# Nanobody substitutions against a sigma factor-like DNA-binding protein

The target was a sigma factor-like helix-turn-helix DNA-binding protein from Morganellaceae, possibly one domain of a longer chain.

Target sequence: MTDHDRICIGALAQLFPELSPAEQQVVILNAVMNMSTKGIAKYRGVEVTSIETVFLRARKKLNCQTINELRGVVNLRIMARQFLPSEKALLSLEL

Starting nanobody: EVQLVESGGGVVQPGGSLRLSCVASRITYRLLLMAWYRQTPGNQRDWLATITLLGNTNYADSVKGRFTVSRDNAKNTVYLQMNSLRPEDTALYYCRDVYRDYWGQGTLVTVSS

Co-folded model of the target and the binder:
Amino acid sequence: MTDHDRICIGALAQLFPELSPAEQQVVILNAVMNMSTKGIAKYRGVEVTSIETVFLRARKKLNCQTINELRGVVNLRIMARQFLPSEKALLSLEL
Amino acid sequence: EVQLVESGGGVVQPGGSLRLSCVASRITYRLLLMAWYRQTPGNQRDWLATITLLGNTNYADSVKGRFTVSRDNAKNTVYLQMNSLRPEDTALYYCRDVYRDYWGQGTLVTVSS
């Protein structure tokens, strides 16, 4: 994990005000960096059950039943931030 | 240039209620993923609630059960209904467009005897 990666994760976390700082990091590491639950636990120096609890809380906060849905929501917010920058573009998409 | 405009703040006694509104200055500016925050002097802005375009909501534990975020897409408006207000709810309240990171100027809520 580079310092550049940490800065980028911090910027993306701003899209998820519902989530705690720990929840923001975990969901972005999983959805964007494709880290497994075990990989995230090793990276953070915690037990796998701690990461599973963080995923559960994040899923409930974002109304997701599965981790795959959670990854979908995370990636959709990131895409919408980057690819729907103006009101005109959004109106054209929805018409 | 689009501006978010909060309104509905004021002075209220403890236990009272207020309804805040957030509108965009242009009707063609669709409110998508919107959030409410509040800020007291010397502190960072605290997240309170989020509402999606389709009406899914989330709340901070500190306001859950007392505050309700809602939207009227026909009026392009997002609301924060604040009930059972307490002195610690005194703050400047902001709406935010989460995708664009755009903030209003805020509306002041004062809860005092």

The site was largely helical. It included nonpolar target residues such as Leu15, Pro17, Ala80 and Leu90, alongside the charged Glu18, Lys61, Arg77, Arg81, Glu87 and Glu94. The starting nanobody met it with all three CDR loops and framework Trp47. Numbering runs sequentially along each chain, without an antibody scheme.

All structures and outcomes here came from computational prediction, not from experiments. Each variant was built on the best design so far, called the baseline, and compared with it. Substitutions were always in the binder.

## Arg28, Ser32 and Tyr58

Arginine in place of Thr28, serine in place of Leu32 and tyrosine in place of Asn58 were together expected to reduce affinity. In CDR1, Thr28 had grazed target Leu91 and Leu32 had packed against Leu90. In CDR2, Asn58 had touched target Glu18 and hydrogen-bonded to the Lys61 backbone. The variant could not be placed reliably, leaving the cause unclear, and the starting design remained the baseline.

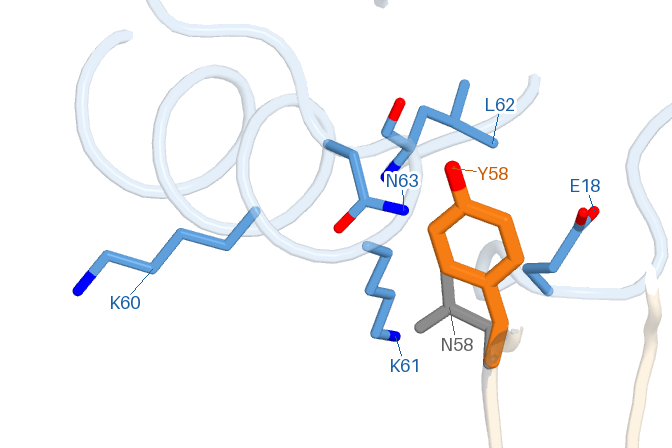
Tyrosine (orange) in place of Asn58 (gray), laid onto the earlier pose, with target Glu18, Lys61 and Asn63 among the residues in blue. Each close-up shows one of several predicted models, with close polar atoms joined by dashes; the text counts only contacts that most of the models share.

## Ala32 and Phe53

Alanine in place of Leu32, with phenylalanine in place of Leu53, left predicted affinity about unchanged. The small alanine gave up target Leu90 and only brushed Leu84, while CDR2 position 53 made no lasting contact with either side chain. Elsewhere, new hydrogen bonds to target Asn63 may have offset lost contacts with Glu87, Lys61 and Ala80. Neither substitution was kept.

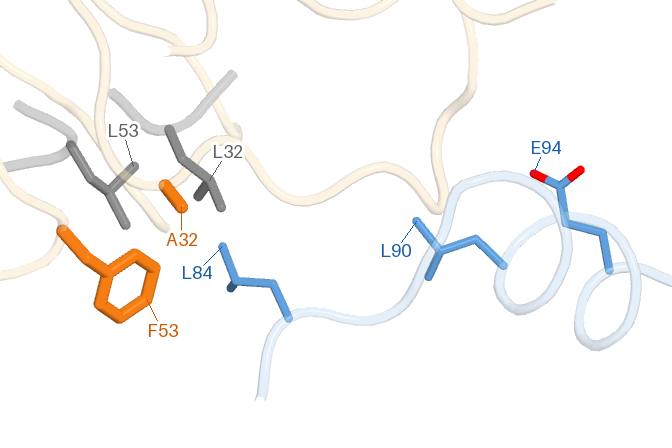
Alanine in place of Leu32 and phenylalanine in place of Leu53, with target Leu84, Leu90 and Glu94.

## Leu29, Arg32 and Asp55

Leucine in place of Tyr29, arginine in place of Leu32 and aspartate in place of Gly55 were expected to enhance affinity. The new side chains did little directly: Leu29 lost the tyrosine's contact with target Glu87, Arg32 only skimmed Leu84, Glu87 and Leu90, and position 55 stayed clear of the target.

The pose shifted, however. Binder Ile27 now packed against Glu87, Thr28 reached Leu90, and the Thr57 backbone bonded to target Asn63, while contacts with Gln14 and Ala80 and the hydrogen bond to Lys61 were lost. The benefit may have come from this reseating, and all three substitutions entered the baseline.

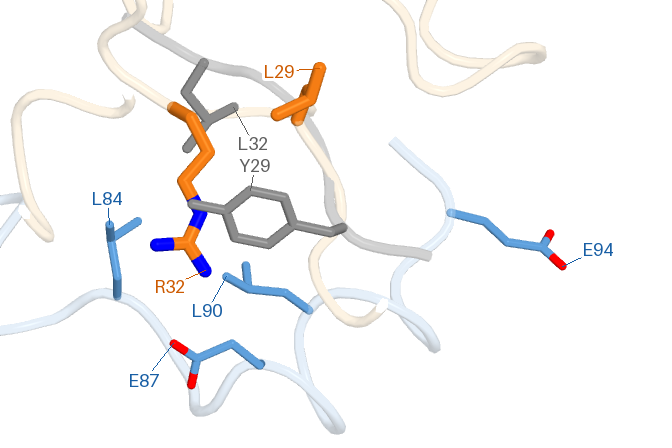
Arginine in place of Leu32 and leucine in place of Tyr29, with target Leu84, Glu87 and Leu90.

## Thr27 and Ile50

Predicted affinity fell with threonine in place of Ile27 and isoleucine in place of Thr50. Thr27 traded packing on target Glu87 for a hydrogen bond, and Ile50 in CDR2 touched Pro17 as well as Glu18. Binder Asn58 regained its bond to Lys61, but Thr57 lost its bond to Asn63. Putting a nonpolar group against the charged Glu18 may have been costly, though the contacts did not settle this. The pair was dropped.

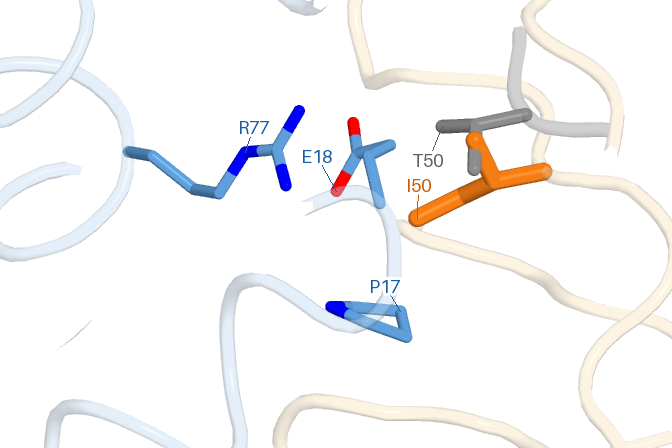
Isoleucine in place of Thr50, with target Pro17, Glu18 and Arg77.

## Tyr58

Tyrosine in place of Asn58, by itself, was expected to reduce affinity sharply. The asparagine's small amide had hydrogen-bonded to target Glu18 and Asn63, and no dependable pose emerged without it. In this setting, a bulky ring apparently could not make up for those bonds. The baseline kept Asn58.

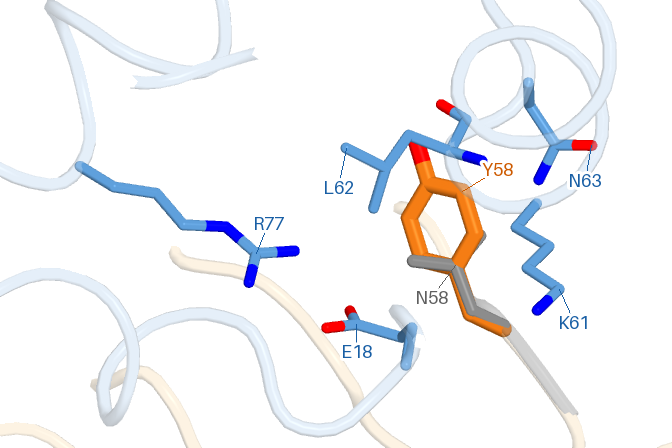
Tyrosine in place of Asn58, overlaid on the earlier pose near target Glu18, Leu62 and Asn63.

## Ala57, His99 and Ser102

Alanine in place of Thr57, histidine in place of Tyr99 and serine in place of Tyr102 brought a large predicted loss of affinity and an uncertain pose. Thr57 had bonded to target Asn63 through its backbone, which alanine retains, and Tyr102 had scarcely touched Glu87. Tyr99 in CDR3 was the likelier source: it had packed among target Leu15, Arg77, Arg81 and Leu84 and bonded to the Arg77 backbone, a reach the shorter histidine might lack. None was retained.

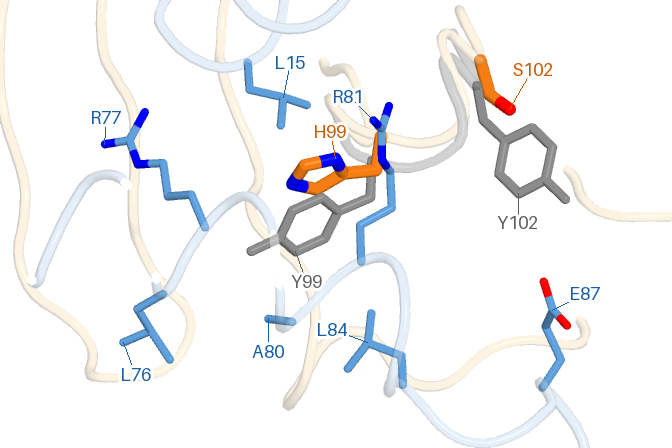
Histidine in place of Tyr99 and serine in place of Tyr102, overlaid on the earlier pose with target Leu15, Arg77, Leu84 and Glu87.

## Val30

Valine in place of Arg30 was expected to reduce affinity. This CDR1 arginine, salt-bridged to target Glu94 at the start, now barely reached it, and valine made no steady contact. Binder Arg100 also came close to the like-charged target Arg81. Lost long-range attraction and added repulsion could each have contributed, and Arg30 stayed.

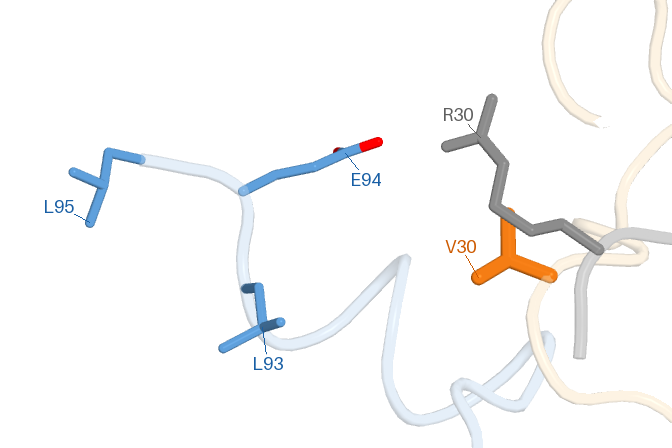
Valine in place of Arg30, with target Leu93, Glu94 and Leu95.

## Val32, Gly33 and Ile58

A steep drop in affinity was predicted for valine in place of Arg32, glycine in place of Leu33 and isoleucine in place of Asn58. Arg32 had been peripheral, but glycine removed the CDR1 side chain that lay against target Arg77, and isoleucine could not reproduce the amide's bonds to Glu18 and Asn63. With no trustworthy pose, these costs could not be separated. The variant was discarded.

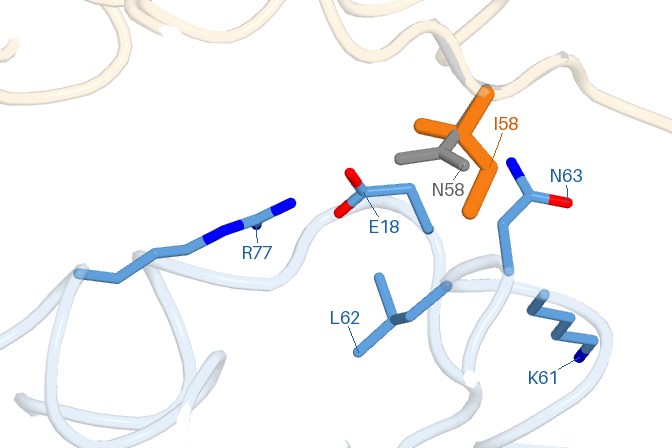
Isoleucine in place of Asn58, overlaid on the earlier pose near target Glu18 and Asn63.

## Leu98

Leucine in place of Val98 was expected to enhance affinity. The CDR3 valine had rested on target Leu15, whereas the longer leucine reached Pro17. Binder Leu33 took up the Leu15 contact, and Leu54 gained one with target Leu76. The extra carbon seemed to allow fuller coverage of the nonpolar surface, and this variant became the baseline.

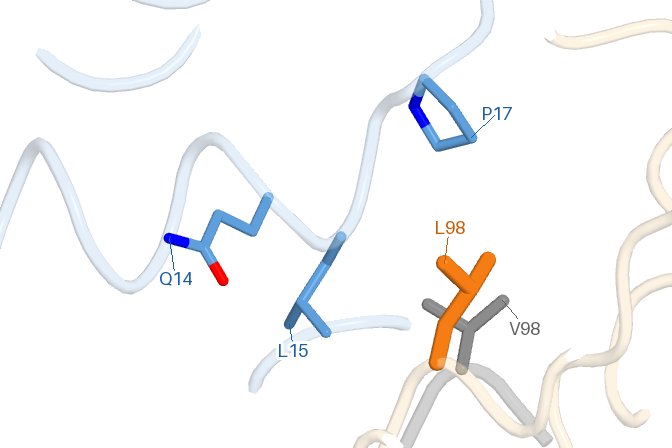
Leucine in place of Val98, with target Gln14, Leu15 and Pro17.

## Ser32 and Phe53

Serine in place of Arg32, combined with phenylalanine in place of Leu53, raised predicted affinity. Position 32 remained marginal. Leu53 had only grazed target Ala80, but the broader ring packed against both Leu76 and Ala80. Binder Leu54 lost Leu76, and Arg100 gained target Leu84.

The ring was a plausible source of the gain, although it was not isolated. It had found no contact when paired with Ala32, so its value probably depended on the intervening changes. Both substitutions were carried forward.

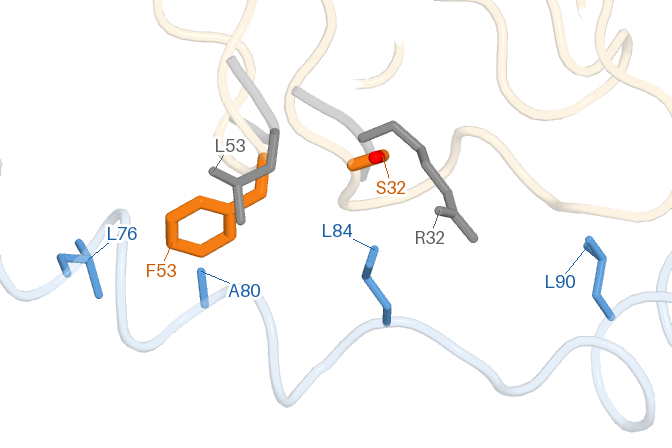
Phenylalanine in place of Leu53 and serine in place of Arg32, with target Leu76, Ala80 and Leu84.

## Phe32, Glu33 and Arg58

Phenylalanine in place of Ser32, glutamate in place of Leu33 and arginine in place of Asn58 were expected to reduce affinity greatly, and the pose was unreliable. Glutamate might seem suited to target Arg77, but Leu33 had also covered the nonpolar Leu15, where a charge would be poorly accommodated. The variant also added bulk near target Leu84 and removed the amide bonded to Glu18 and Asn63. The baseline stood.

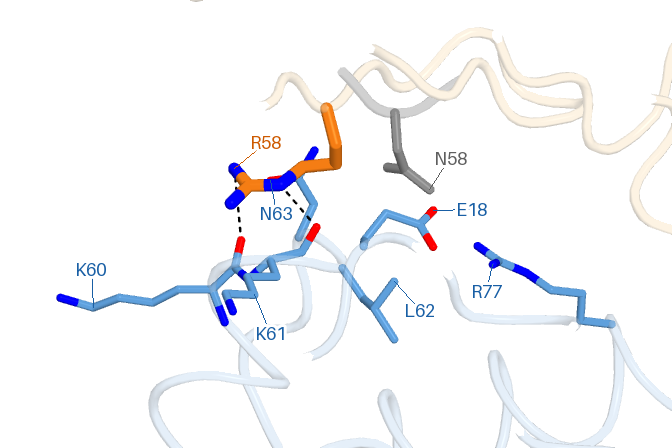
Arginine in place of Asn58, with target Glu18, Lys61 and Asn63.

## His54 and Trp99

With histidine in place of Leu54 and tryptophan in place of Tyr99, predicted affinity dropped heavily and no convincing pose was found. Leu54 had hardly touched target Leu76. Tyr99 had nestled among target Leu15, Ala80, Arg81 and Leu84 while bonding to the Arg77 backbone, so a wider ring without the hydroxyl may have fitted poorly. Both were rejected.

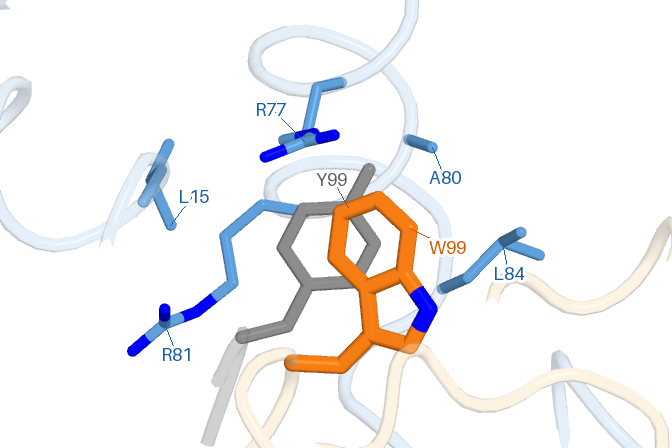
Tryptophan in place of Tyr99, with target Leu15, Arg77, Ala80, Arg81 and Leu84.

## Arg33 and Thr100

Arginine in place of Leu33 and threonine in place of Arg100 were expected to reduce affinity severely. The first put a positive charge where leucine had met target Leu15 and Arg77, and the second shortened a CDR3 side chain that had leaned on Leu84. Repulsion from Arg77 was plausible, but the pose was too uncertain to show it. Neither was adopted.

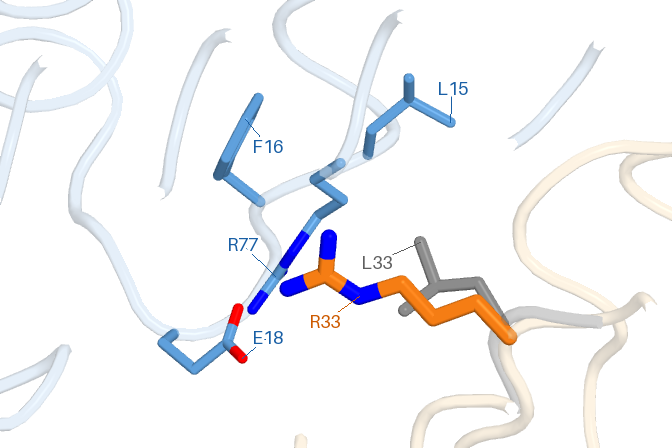
Arginine in place of Leu33, overlaid on the earlier pose near target Leu15 and Arg77.

## Tyr58 with Phe53 and Leu98 present

Tyrosine in place of Asn58, alone on the updated baseline, again gave a large predicted loss of affinity and no reliable pose. The added packing elsewhere apparently did not compensate for removing the amide's bonds to target Glu18 and Asn63. The baseline was unchanged.

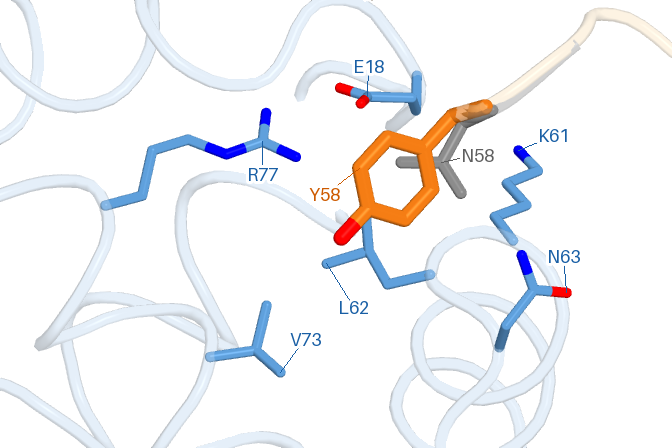
Tyrosine in place of Asn58, overlaid on the earlier pose with target Glu18, Leu62, Asn63 and Arg77.

## Tyr32, Glu50 and Leu99

Tyrosine in place of Ser32, glutamate in place of Thr50 and leucine in place of Tyr99 were expected to reduce affinity substantially. Tyr32 added bulk near target Leu84, Glu50 put an acid where threonine had touched Glu18, and Leu99 lacked both the ring and the hydroxyl of tyrosine. Any of these might explain the unresolved pose, and the variant was set aside.

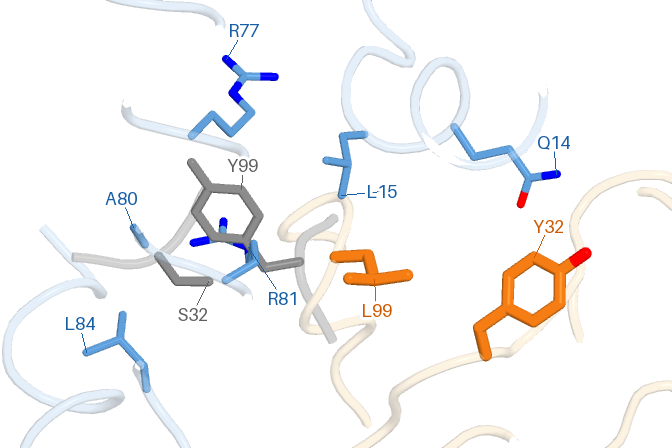
Leucine in place of Tyr99 and tyrosine in place of Ser32, with target Leu15, Arg77, Ala80 and Leu84.

## Trp27, Gln58 and Asp99

Much weaker binding was predicted with tryptophan in place of Ile27, glutamine in place of Asn58 and aspartate in place of Tyr99. No firm pose resulted. Tryptophan enlarged the side chain facing target Glu87, and glutamine lengthened the amide serving Glu18 and Asn63. Aspartate, despite the nearby target arginines, probably suited the surface formed by Leu15, Ala80 and Leu84 poorly. None was kept.

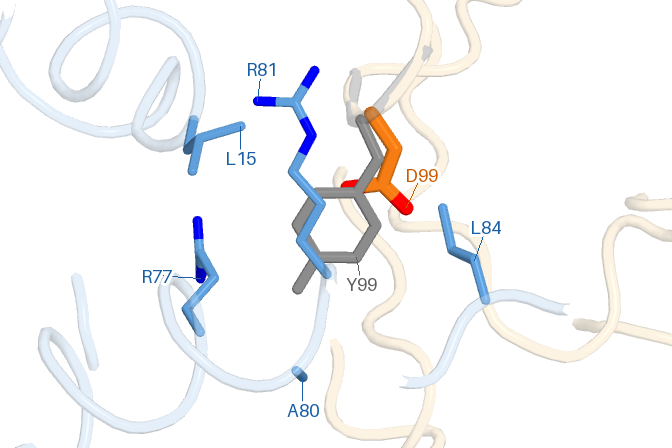
Aspartate in place of Tyr99, overlaid on the earlier pose with target Leu15, Arg77, Arg81 and Leu84.

## Leu53, Pro98 and Phe99

Leucine in place of Phe53, proline in place of Leu98 and phenylalanine in place of Tyr99 were expected to reduce affinity markedly. These removed the ring on target Leu76 and Ala80, the leucine on Pro17 and the hydroxyl that presumably bonded to Arg77. Proline may also have distorted CDR3. The variant had no credible pose and was dropped.

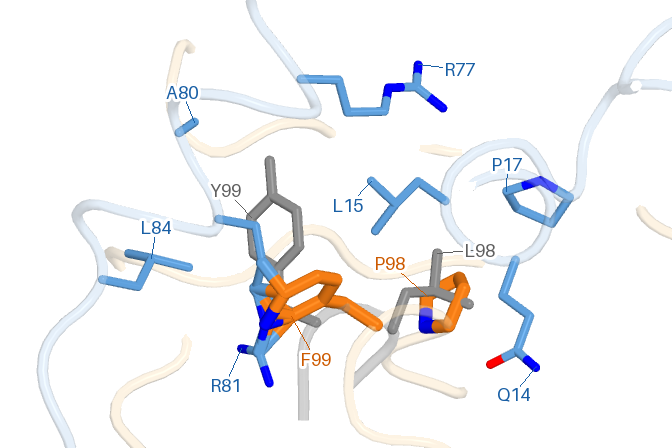
Phenylalanine in place of Tyr99 and proline in place of Leu98, with target Leu15, Pro17 and Arg77.

## Arg28, Asp52 and Tyr58

Arginine in place of Thr28, aspartate in place of Thr52 and tyrosine in place of Asn58 were expected to enhance affinity. Arg28 gave up the threonine's packing on target Pro85 and Leu90, and Asp52 in CDR2, like its predecessor, only brushed Arg77. Tyr58 exchanged the amide's hydrogen bonds for packing across target Glu18, Leu62 and Asn63.

Tyrosine alone had fared badly on this same baseline, so it evidently needed one or both companions. Attraction between Asp52 and Arg77 might have helped, but the contacts did not establish this. All three joined the baseline.

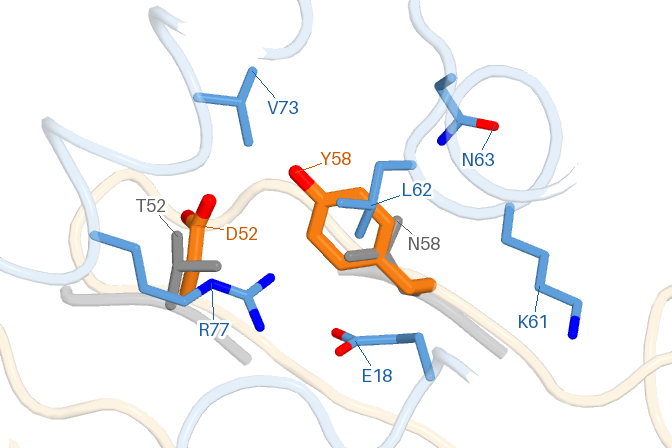
Tyrosine in place of Asn58 and aspartate in place of Thr52, with target Glu18, Leu62, Asn63 and Arg77.

## Lys58 and Phe99

Lysine in place of Tyr58, with phenylalanine in place of Tyr99, was expected to reduce affinity sharply. Lys58 touched the same target residues as tyrosine, and Phe99 preserved the ring's packing but lost the bond to the Arg77 backbone. Binder Thr50 also lost a hydrogen bond to target Glu18. New packing by Arg28 on Leu90 and Ser32 on Leu84 did not compensate. The missing bonds may have mattered, though neither substitution was isolated, and both were discarded.

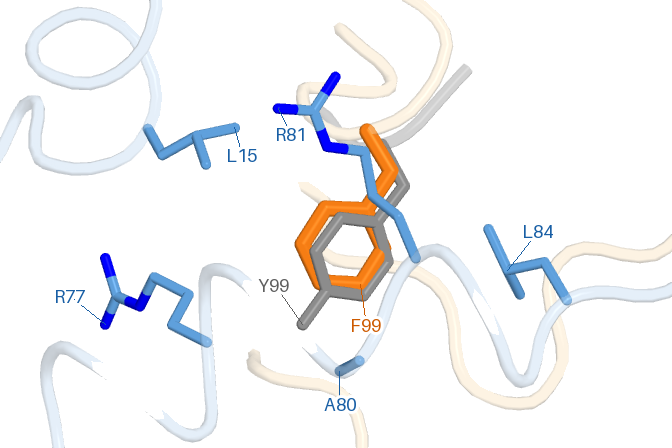
Phenylalanine in place of Tyr99, with target Leu15, Arg77, Ala80, Arg81 and Leu84.

## The final design

The best design was the variant that introduced Arg28, Asp52 and Tyr58, on top of the inherited Leu29, Ser32, Phe53, Asp55 and Leu98. Its interface was modelled with confidence, and its expected affinity was far above that of the start.

Final nanobody: EVQLVESGGGVVQPGGSLRLSCVASRIRLRLSLMAWYRQTPGNQRDWLATIDFLDNTYYADSVKGRFTVSRDNAKNTVYLQMNSLRPEDTALYYCRDLYRDYWGQGTLVTVSS

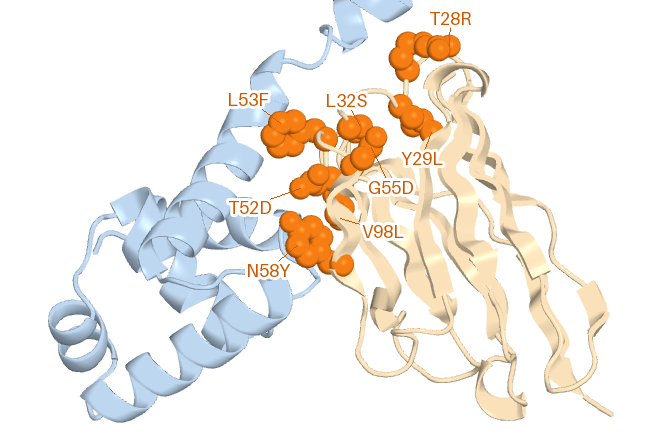
The final complex, with the target in pale blue, the binder in pale orange and side chains differing from the start as orange spheres.

## What the target wanted from a binder

The predictions favored a nonpolar center supported by polar contacts. Binder Tyr99 packed among target Leu15, Ala80, Arg81 and Leu84 and bonded to the Arg77 backbone. Every variant replacing it fared much worse, although each carried other substitutions too. Around it, the preferred side chains were leucine at 33 against Leu15 and Arg77, leucine at 98 against Pro17, and phenylalanine at 53 against Leu76 and Ala80.

Near target Glu18, the predictions favored binder Trp47 for packing and the small, polar Thr50 for hydrogen bonding. Position 58 suited asparagine, or tyrosine when accompanied by Arg28 and Asp52. At the rim, binder Arg26 met Glu94, Arg100 met Leu84 and Tyr102 bonded to Glu87, while position 32 accepted several side chains.

The predictions argued against removing Arg30 or introducing Tyr58 alone. On the weaker evidence of combined substitutions, they also disfavored replacing Tyr99, glycine or a charge at 33, and isoleucine or glutamate at 50.